Refining a minibinder against a sorting domain protein from Puia

The target is a secretion system C-terminal sorting domain-containing protein from Puia, and the sequence used may be just one domain of it. The site centers on two strands and the loop that joins them, with helical segments nearby.

Target sequence: MNRNTASSLKFRLAFAALLLLGACANVNAQTAQASTGATPALLLSFDGQVNNGSASLNWVMENETNSKWFVIERAGEMGGYDSISVIYGINNANTTSYTFTDEHMLSGNNYYRLREVDLEGVVRYSKVITLYKNTTEAVAPKMSLYPNPAATTLNFSVESTTPQEVIVQVYNLAGVVLFTTQQQLSIGINQQTIALSGLKNGNYFLKVINREGSLQMVQPFVKMM

Starting binder, 63 residues: MRKVRIIQWTESGEEVSILFYTDDDDNLINTLYVLSKVPRFRMYIDDELVAYKDEDGMHIEEL

Structure prediction before any mutation:
């Protein structure tokens, strides 16, 4: 560190002077662009791995002197690539490594490609890599309400993956909670009944939530005599 | 060779980490010029912060 401190000071002073002049930086960028005609930019690798449900993507450029940006594109099982990130190229002739983490992977297979865009607008694509997001988390619990419209009672069917206590609320369109009850769920399909005798005819919502807030289901229903 | 590490952030706030090595001062100067056009960055040389850009503009560290 100590021997590099003197180099860093000289570098910082040179940078400050160049940035203040502006014109030197423009000339350098122009000169660098002219140099790229001899050796083209090369994507040496584009790879990735999944860590804790996130995709860690890495790519390496050689002779990167004319990049505008890199666009990371992702497609799911249904197809169709979306642009999920735009990363500015740093235009460094040295071998340069880029790392990006996609914290919002789709469930199942994720297909990634890199769209390289240069300063002239020329586009090149990387190979496609496939990364799988573990979907061992159970399908979101399903809840069915019947009958709908309901008269004096509403039945609901909810699947639970754990034995757990839930809070069942009924509320109106204005968001006013009209009554609350607790229900115990067993593993599997649970069928439960709610009395509606105290409600006026109209539109309501049934909400089922556990103590931790990790399970929340909401379904509309209609009460009619 | 000096280790250059740059952090950029995407518009949605994700970090991009960029790494290269160089002994060429002109290479470092050109890199900072390119980064001056990026909305937000931090640039480290041998693990010391030398330049960054935030909402208040671009900043160069001085000794």
């Amino acid at each position: 560190m100590n021997r590099n401190t003197a180099s860093s000071l000289k570098f910082r002073l040179a940078f400050a002077a160049l940035l203040l002049l502006g014109a030197c930086a423009n000339v350098n960028a122009q000169t660098a662009q002219a140099s790229t005609g001899a050796t083209p930019a090369l994507l040496l690798s584009f790879d990735g791995q999944v860590n804790n449900g996130s995709a860690s993507l890495n790519w390496v450029m050689e002779n990167e002197t004319n990049s505008k940006w890199f666009v990371i594109e992702r497609a799911g099982e249904m197809g169709g690539y979306d642009s999920i990130s735009v990363i500015y190229g740093i235009n460094n002739a040295n071998t340069t490594s880029y790392t990006f983490t996609d914290e919002h992977m789709l469930s199942g297979n994720n297909y990634y490609r890199l769209r390289e865009v240069d300063l002239e607008g020329v586009v090149r694509y990387s190979k496609v890599i496939t990364l799988y997001k573990n979907t061992t988390e159970a399908v979101a619990p399903k809840m069915s309400l019947y009958p709908n419209p309901a008269a004096t009672t509403l039945n609901f069917s909810v699947e639970s993956t754990t034995p757990q206590e839930v809070i069942v609320q009924v509320y109106n369109l204005a968001g006013v909670v009209l009554f609350t009850t607790q229900q115990q769920l067993s593993i599997g399909i649970n069928q439960q009944t709610i009395a509606l005798s105290g409600l006026k005819n109209g539109n309501y919502f049934l909400k089922v939530i556990n103590r931790e807030g990790s399970l929340q289901m909401v379904q509309p229903f209609v009460k009619m005599m | 060779m000096r280790k250059v590490r740059i952090i950029q952030w995407t518009e949605s706030g994700e970090e991009v980490s960029i790494l290269f090595y160089t002994d060429d001062d002109d290479n470092l100067i050109n890199t900072l010029y390119v980064l001056s056009k990026v909305p937000r960055f931090r640039m480290y040389i041998d693990d010391e912060l030398v330049a960054y850009k935030d909402e208040d503009g671009m900043h160069i560290e001085e000794l």

At the start, binder S17 and L19 pair through their backbones with target T99 and S97, while binder I6, I18, F20 and V34 gather around target I90 in the loop. Each round makes swaps in the parent sequence, the best design so far, and is compared with it. All structures and outcomes here are computed, and none has been confirmed by experiment.

Round 1. Y33F is predicted to be harmful. This swap removes a hydroxyl from the binder's helix, where neither ring makes lasting contact with the target. Binder T31 loses its hydrogen bond to target N92, so the cost may be indirect. Y33 stays.

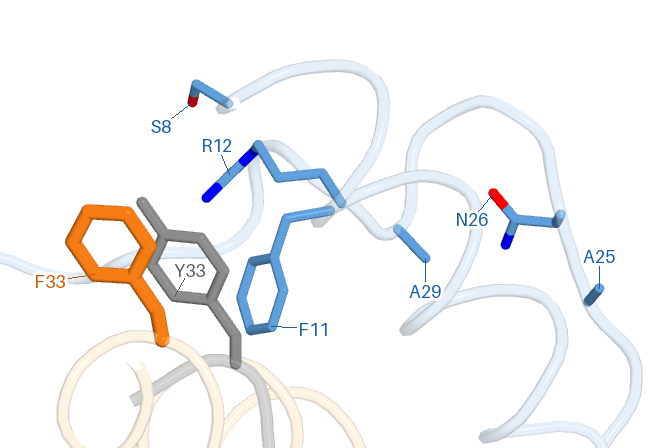
Y33F near target F11, R12, A25 and N26, with the old side chain in gray, the new one in orange and target residues in blue. Here and below, any dashes link polar atoms that lie close in one sampled model; a bond that most other predictions lack is treated as absent in the text.

Round 2. S12Q is predicted to be harmless. Serine in this binder loop has no regular partner, and the longer glutamine only grazes target I84. The extra reach brings no clear gain, and the parent sequence is kept.

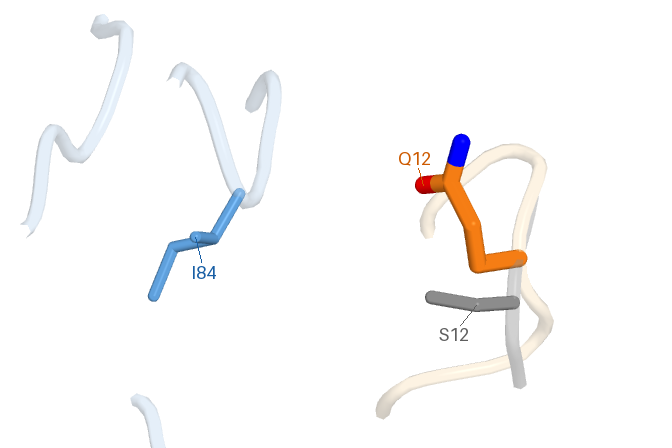
S12Q beside target I84.

Round 3. With V34I, the modelled interface deteriorates. Valine in the binder's helix rests against target I90, and isoleucine reaches N91 as well. However, binder N27 and T31 lose their hydrogen bonds to target N92, and binder P39 leaves target Y88. In this setting the extra carbon may nudge the helix out of place, and V34 is retained.

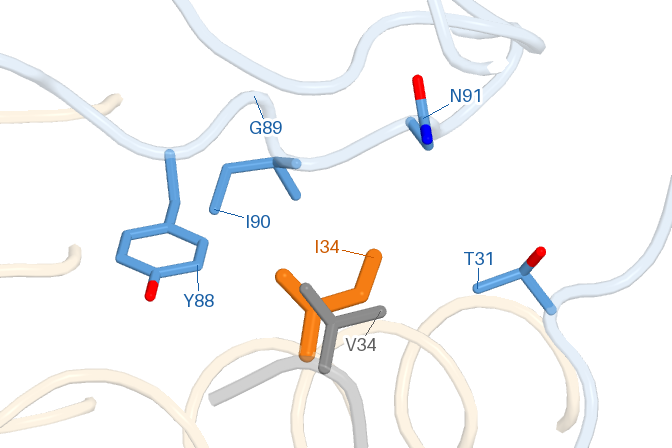
V34I with target Y88, G89, I90 and N91.

Round 4. I29V is predicted to be tolerated. Isoleucine at this binder helix position has no consistent contact, whereas the smaller valine meets target R12. Binder S36 also picks up target L20. These additions bring no net advantage, so the swap is not adopted.

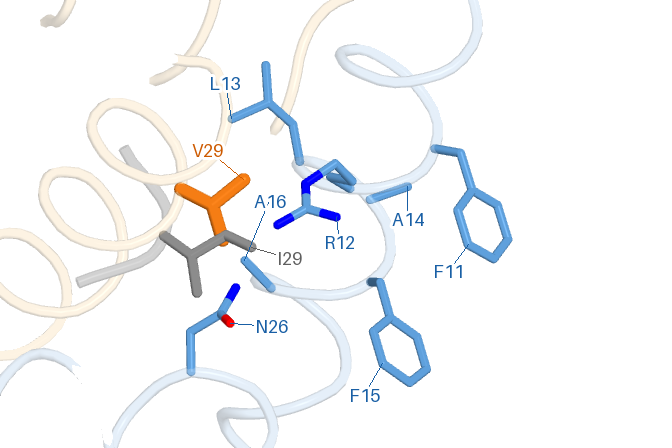
I29V among target F11, R12, L13 and A14.

Round 5. D47Y/E61M is predicted to bind worse. The swaps replace acidic residues in a binder loop and its last strand with greasier ones. Neither position engages the target before or after, so the contacts do not explain the decline. Both are discarded.

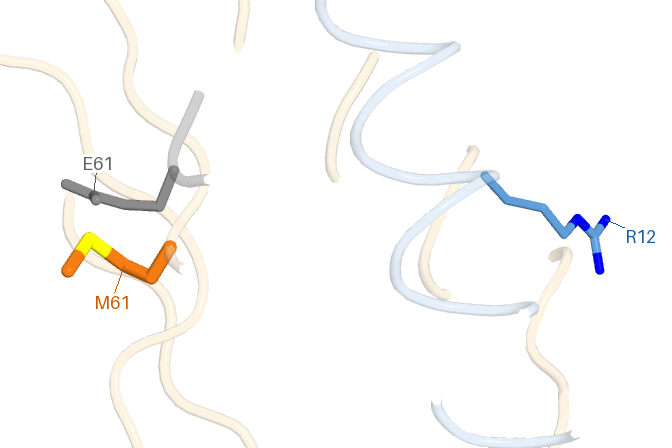
E61M near target R12.

Round 6. I6D/N30K is predicted to be very damaging, and the binder docks differently. I6, in the first strand, lay against target I90, while D6 instead touches target F179 and hydrogen-bonds to T181. In the helix, N30 only brushed target A29 and N91, but K30 meets target Q182 and forms a salt bridge with E165. A charge in the hydrophobic cluster could plausibly dislodge the binder, though the swaps are not separated. Neither is kept.

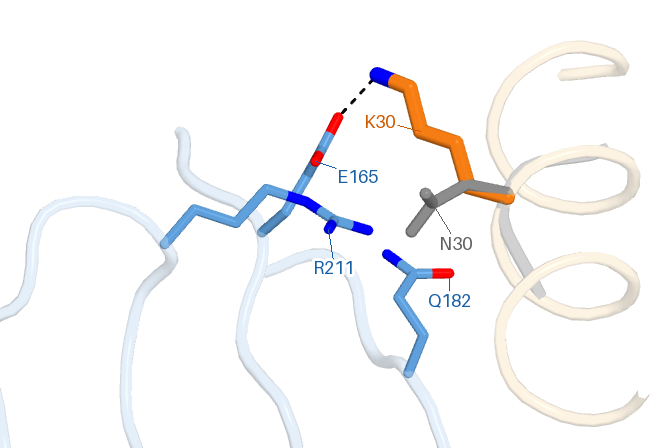
N30K with target E165, Q182 and R211, with the old binder laid onto the new pose.

Round 7. For V16W/D46N, predicted binding is much weaker. V16, in the binder's second strand, sits against target I87, and loop residue D46 hardly reaches target M1. The variant cannot be placed reliably, leaving no new contacts to read. Tryptophan may be too bulky for the valine's space, but D46N could contribute. The parent sequence stands.

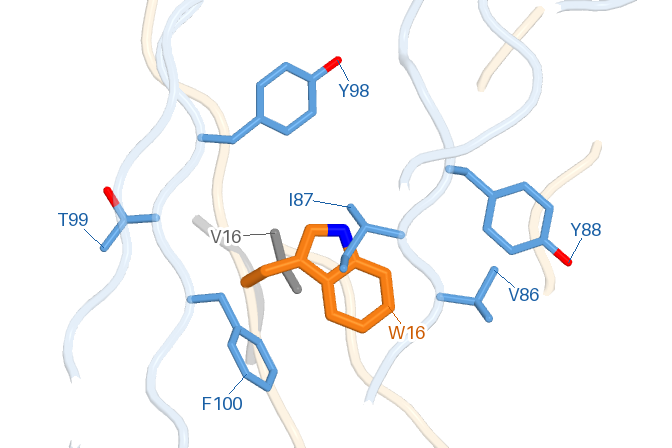
V16W near target I87, Y98 and F100, with the variant laid onto the earlier design's pose.

Round 8. S17P is predicted to be harmful. Proline keeps a backbone hydrogen bond with target T99 and adds side-chain contact there. Yet it has no backbone NH to donate and its ring restricts the chain, which probably suits strand pairing poorly. Serine remains.

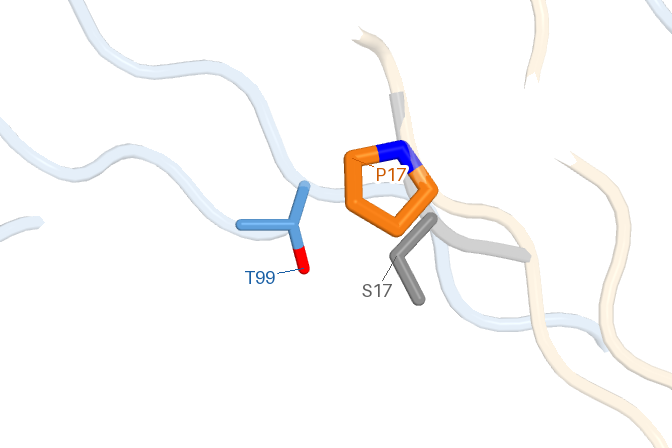
S17P beside target T99.

Round 9. I29N/V50F is predicted to bind worse. Neither original residue holds on to the target. Afterward the binder shifts, its N29 skims target A14 and its Y33 meets target L18, while F50 in the fourth strand stays out of contact. The loss cannot be assigned to either swap, and both are dropped.

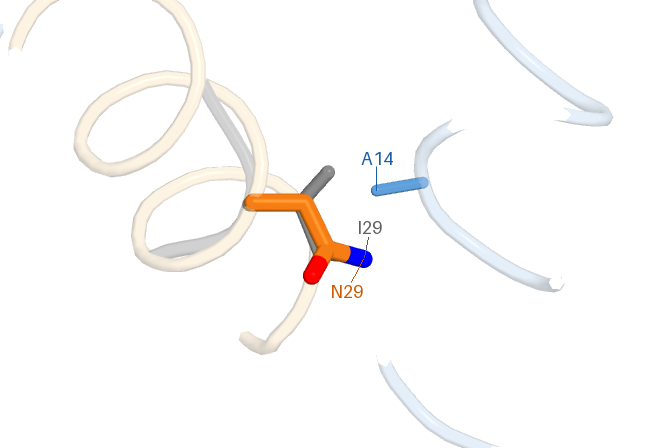
I29N near target A14, with the old binder laid onto the new pose.

Round 10. E14H is predicted to be helpful. Glutamate in the binder's second strand leans on target F100. Histidine preserves that contact, settles against target S85, and hydrogen-bonds to S85 and the backbone of I84. Its ring can donate as well as accept hydrogen bonds, which likely suits this polar strand edge.

Binder T10 and S12 now also bond to target S85, and binder Y21 gains a backbone hydrogen bond to target N94. Binder T31 loses its bond to target N92 and binder P39 leaves target Y88, but the gains appear to outweigh this. The variant becomes the parent sequence.

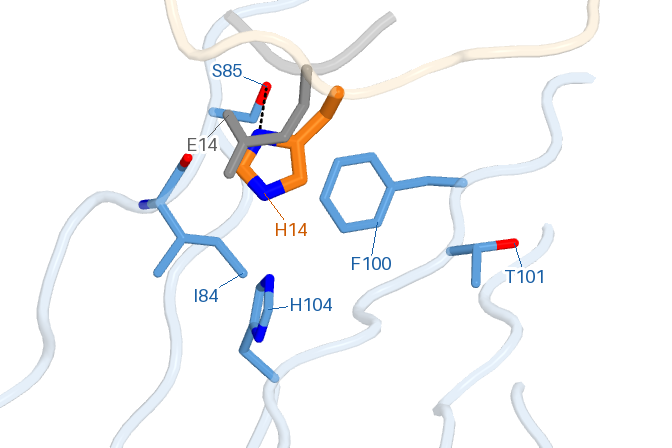
E14H with target I84, S85 and F100.

Round 11. With Q8W/H14E, the modelled interface deteriorates sharply. Binder Q8 had hydrogen-bonded to the backbone of target Y88, and H14 to target I84 and S85, but the variant has no trustworthy placement. Because H14E restores the original residue, Q8W is the only difference from the starting binder, which does dock. That implicates tryptophan, perhaps through its bulk and the loss of the glutamine amide. Q8 and H14 stay.

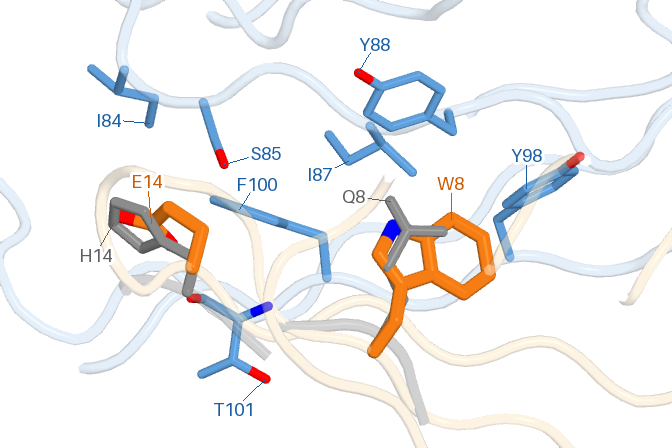
Q8W/H14E near target S85, I87, Y88 and F100, with the variant laid onto the earlier design's pose.

Round 12. E15P is predicted to be damaging. Glutamate only brushes target T99, F100 and T101, and proline still brushes T99 and F100. The larger change is next door, where binder T10, S12 and H14 all lose their hydrogen bonds to target S85. Proline may distort the second strand enough to pull them away. Gains elsewhere, including a salt bridge from binder E48 to target K10, do not compensate, and E15 is kept.

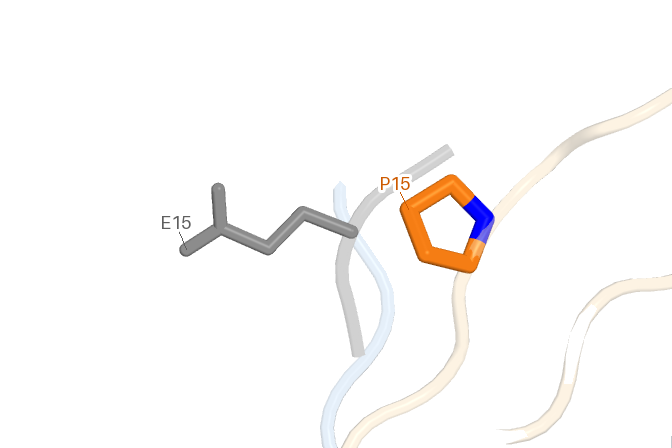
E15P, with no target residue close enough to be drawn.

Round 13. S12Q/T31V is predicted to be advantageous. Binder S12 bonded to target S85 and the backbone of I84. Glutamine keeps the S85 bond, lies against that residue and reaches the backbone of target V86. In the helix, T31 only grazed target I90, whereas valine, similar in shape but nonpolar, fits against target I90 and N92. Binder T10 also gains contact with target I87.

S12Q alone made no difference in round 2, but that parent sequence lacked H14, so either swap or both may be responsible. Both are carried forward.

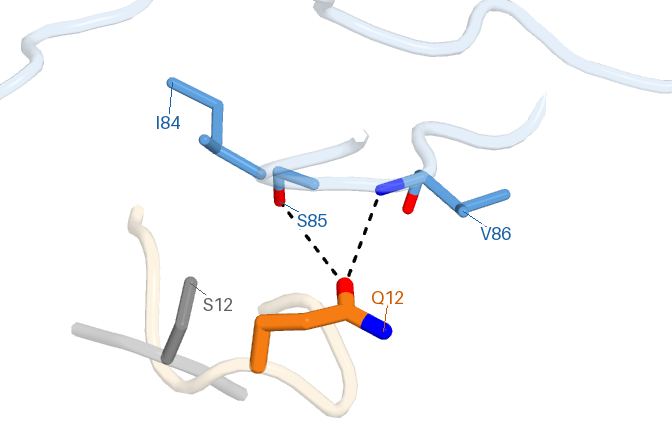
S12Q with target I84, S85 and V86.

Round 14. E15K/V34I is predicted to be tolerated. Lysine skims target T99, F100 and T101 just as glutamate did, suggesting that charge matters little here. I34 adds target Y88 to its I90 contact and binder R2 meets target L9, but binder Q8 and T10 no longer nestle against target Y88 and I87, respectively. The exchange looks even, and the parent sequence is unchanged.

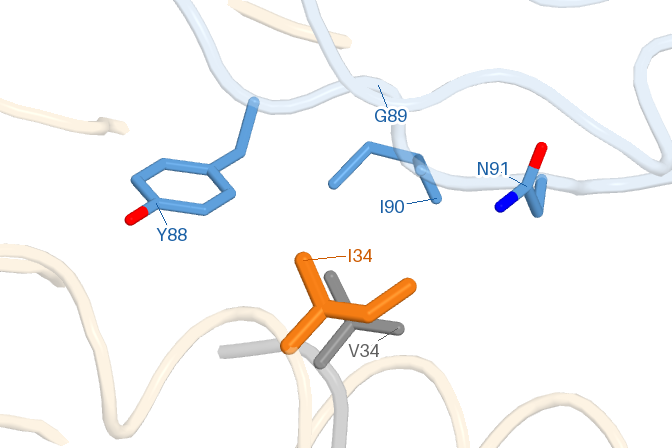
V34I beside target Y88, I90 and N91.

Round 15. L63F leaves predicted binding about the same. The binder shifts somewhat, but its last residue forms no persistent target contact as either leucine or phenylalanine. The aromatic ring seems to have nothing to grip, and L63 stays.

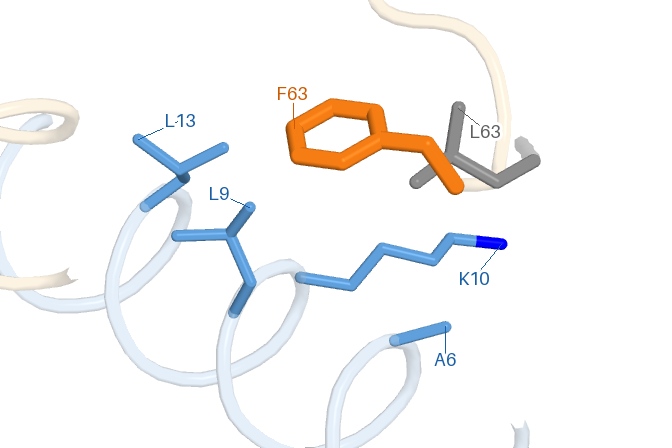
L63F near target A6, L9, K10 and L13.

Round 16. N27M/V34I is predicted to be harmless. In the binder's helix, methionine replaces a hydrogen bond to target N92 with nonpolar contact, so that bond appears dispensable here. I34 again adds target Y88, while binder Q8 and T10 lose the same contacts as in round 14. Isoleucine thus seems to redistribute contacts without adding value, and neither swap is taken.

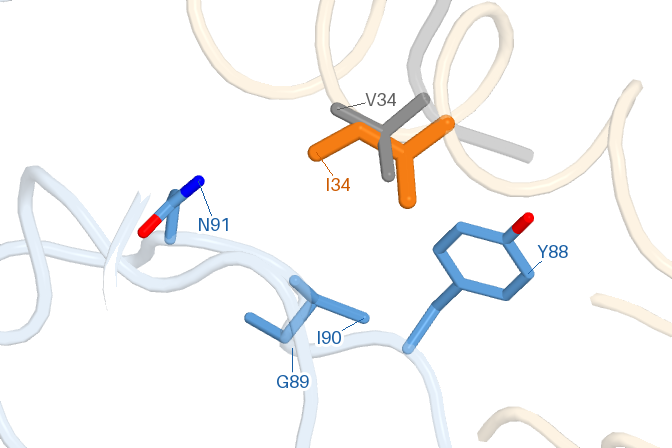
V34I alongside target Y88, G89 and I90.

Round 17. I18M/I29Q is predicted to bind far worse. In the parent sequence, binder I18 lies against target I90 and Y98, and binder I29 against target R12. The variant yields no dependable complex. Flexible methionine may support the paired strand less well than branched isoleucine, and glutamine makes the helix face more polar, but their effects cannot be told apart. Both isoleucines remain.

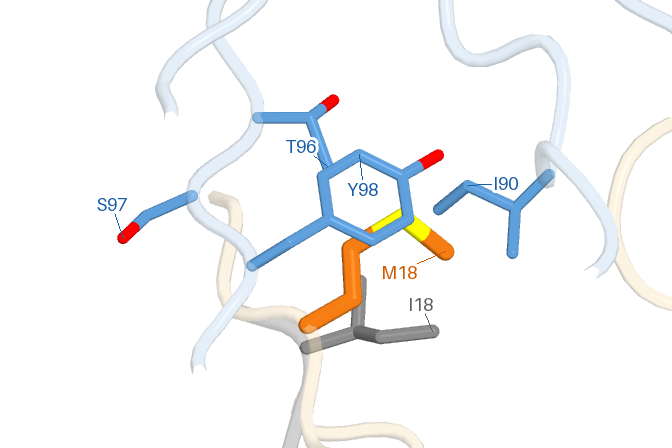
I18M near target I90, T96 and Y98, with the variant laid onto the earlier design's pose.

Round 18. K37Q is predicted to be neutral. Lysine near the end of the binder's helix makes slight contact with target Y88, and the variant forms a backbone hydrogen bond to that residue. The new bond brings no clear benefit, so K37 is retained.

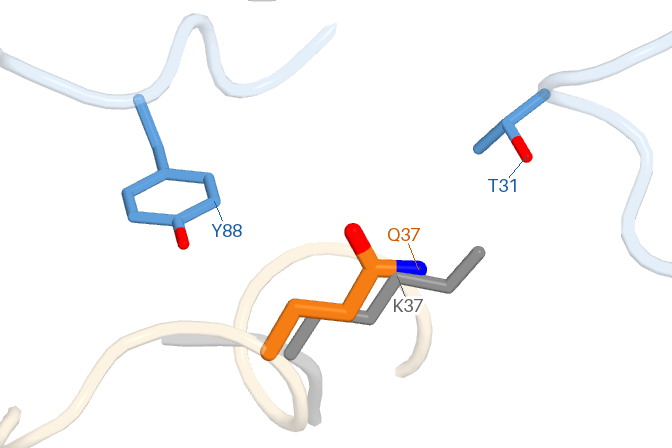
K37Q with target T31 and Y88.

The best design is the one from round 13, carrying S12Q/E14H/T31V. It is predicted to bind far better than the starting binder, and its interface is modelled with confidence.

Final binder: MRKVRIIQWTEQGHEVSILFYTDDDDNLINVLYVLSKVPRFRMYIDDELVAYKDEDGMHIEEL

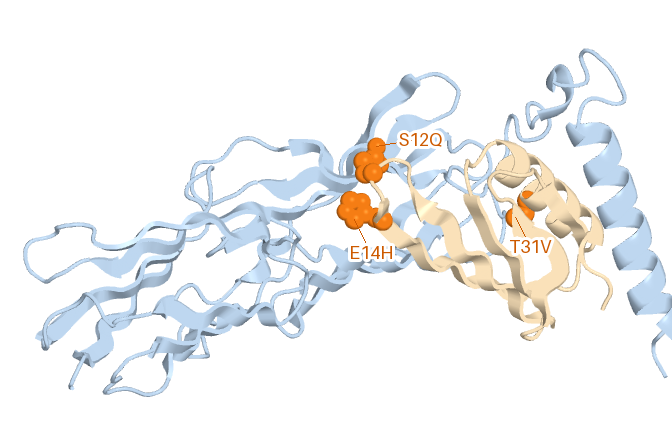
The final complex, with the target in pale blue, the binder in pale orange and the side chains that differ from the start as orange spheres.

For this target, the predictions favor a binder strand that pairs with target S97 and T99 through L19 and S17. Beside it, they favor hydrophobic side chains around target I90, supplied by binder I6, I18, F20, V31 and V34, with compact V16 against target I87. The target's other strand suits polar partners: binder T10, Q12 and H14 bond to target S85, and binder Q8 bonds to the backbone of target Y88.

The final model also engages the target's helices. Binder D25 and D26 form salt bridges with target R12, and binder E62 with target K10, while binder L28, Y33, M58 and I60 cover nonpolar target residues including L9, L13 and L20. Most of these binder positions were never varied, so their importance is less certain.

The predictions argue against proline at binder positions 15 and 17, tryptophan at 8 and removal of the Y33 hydroxyl, and they offer no reason to enlarge V34. Evidence from paired swaps also cautions against charge at 6, bulk at 16, methionine at 18 and polar residues at 29. An added contact deserves most trust when the rest of the modelled interface holds in place.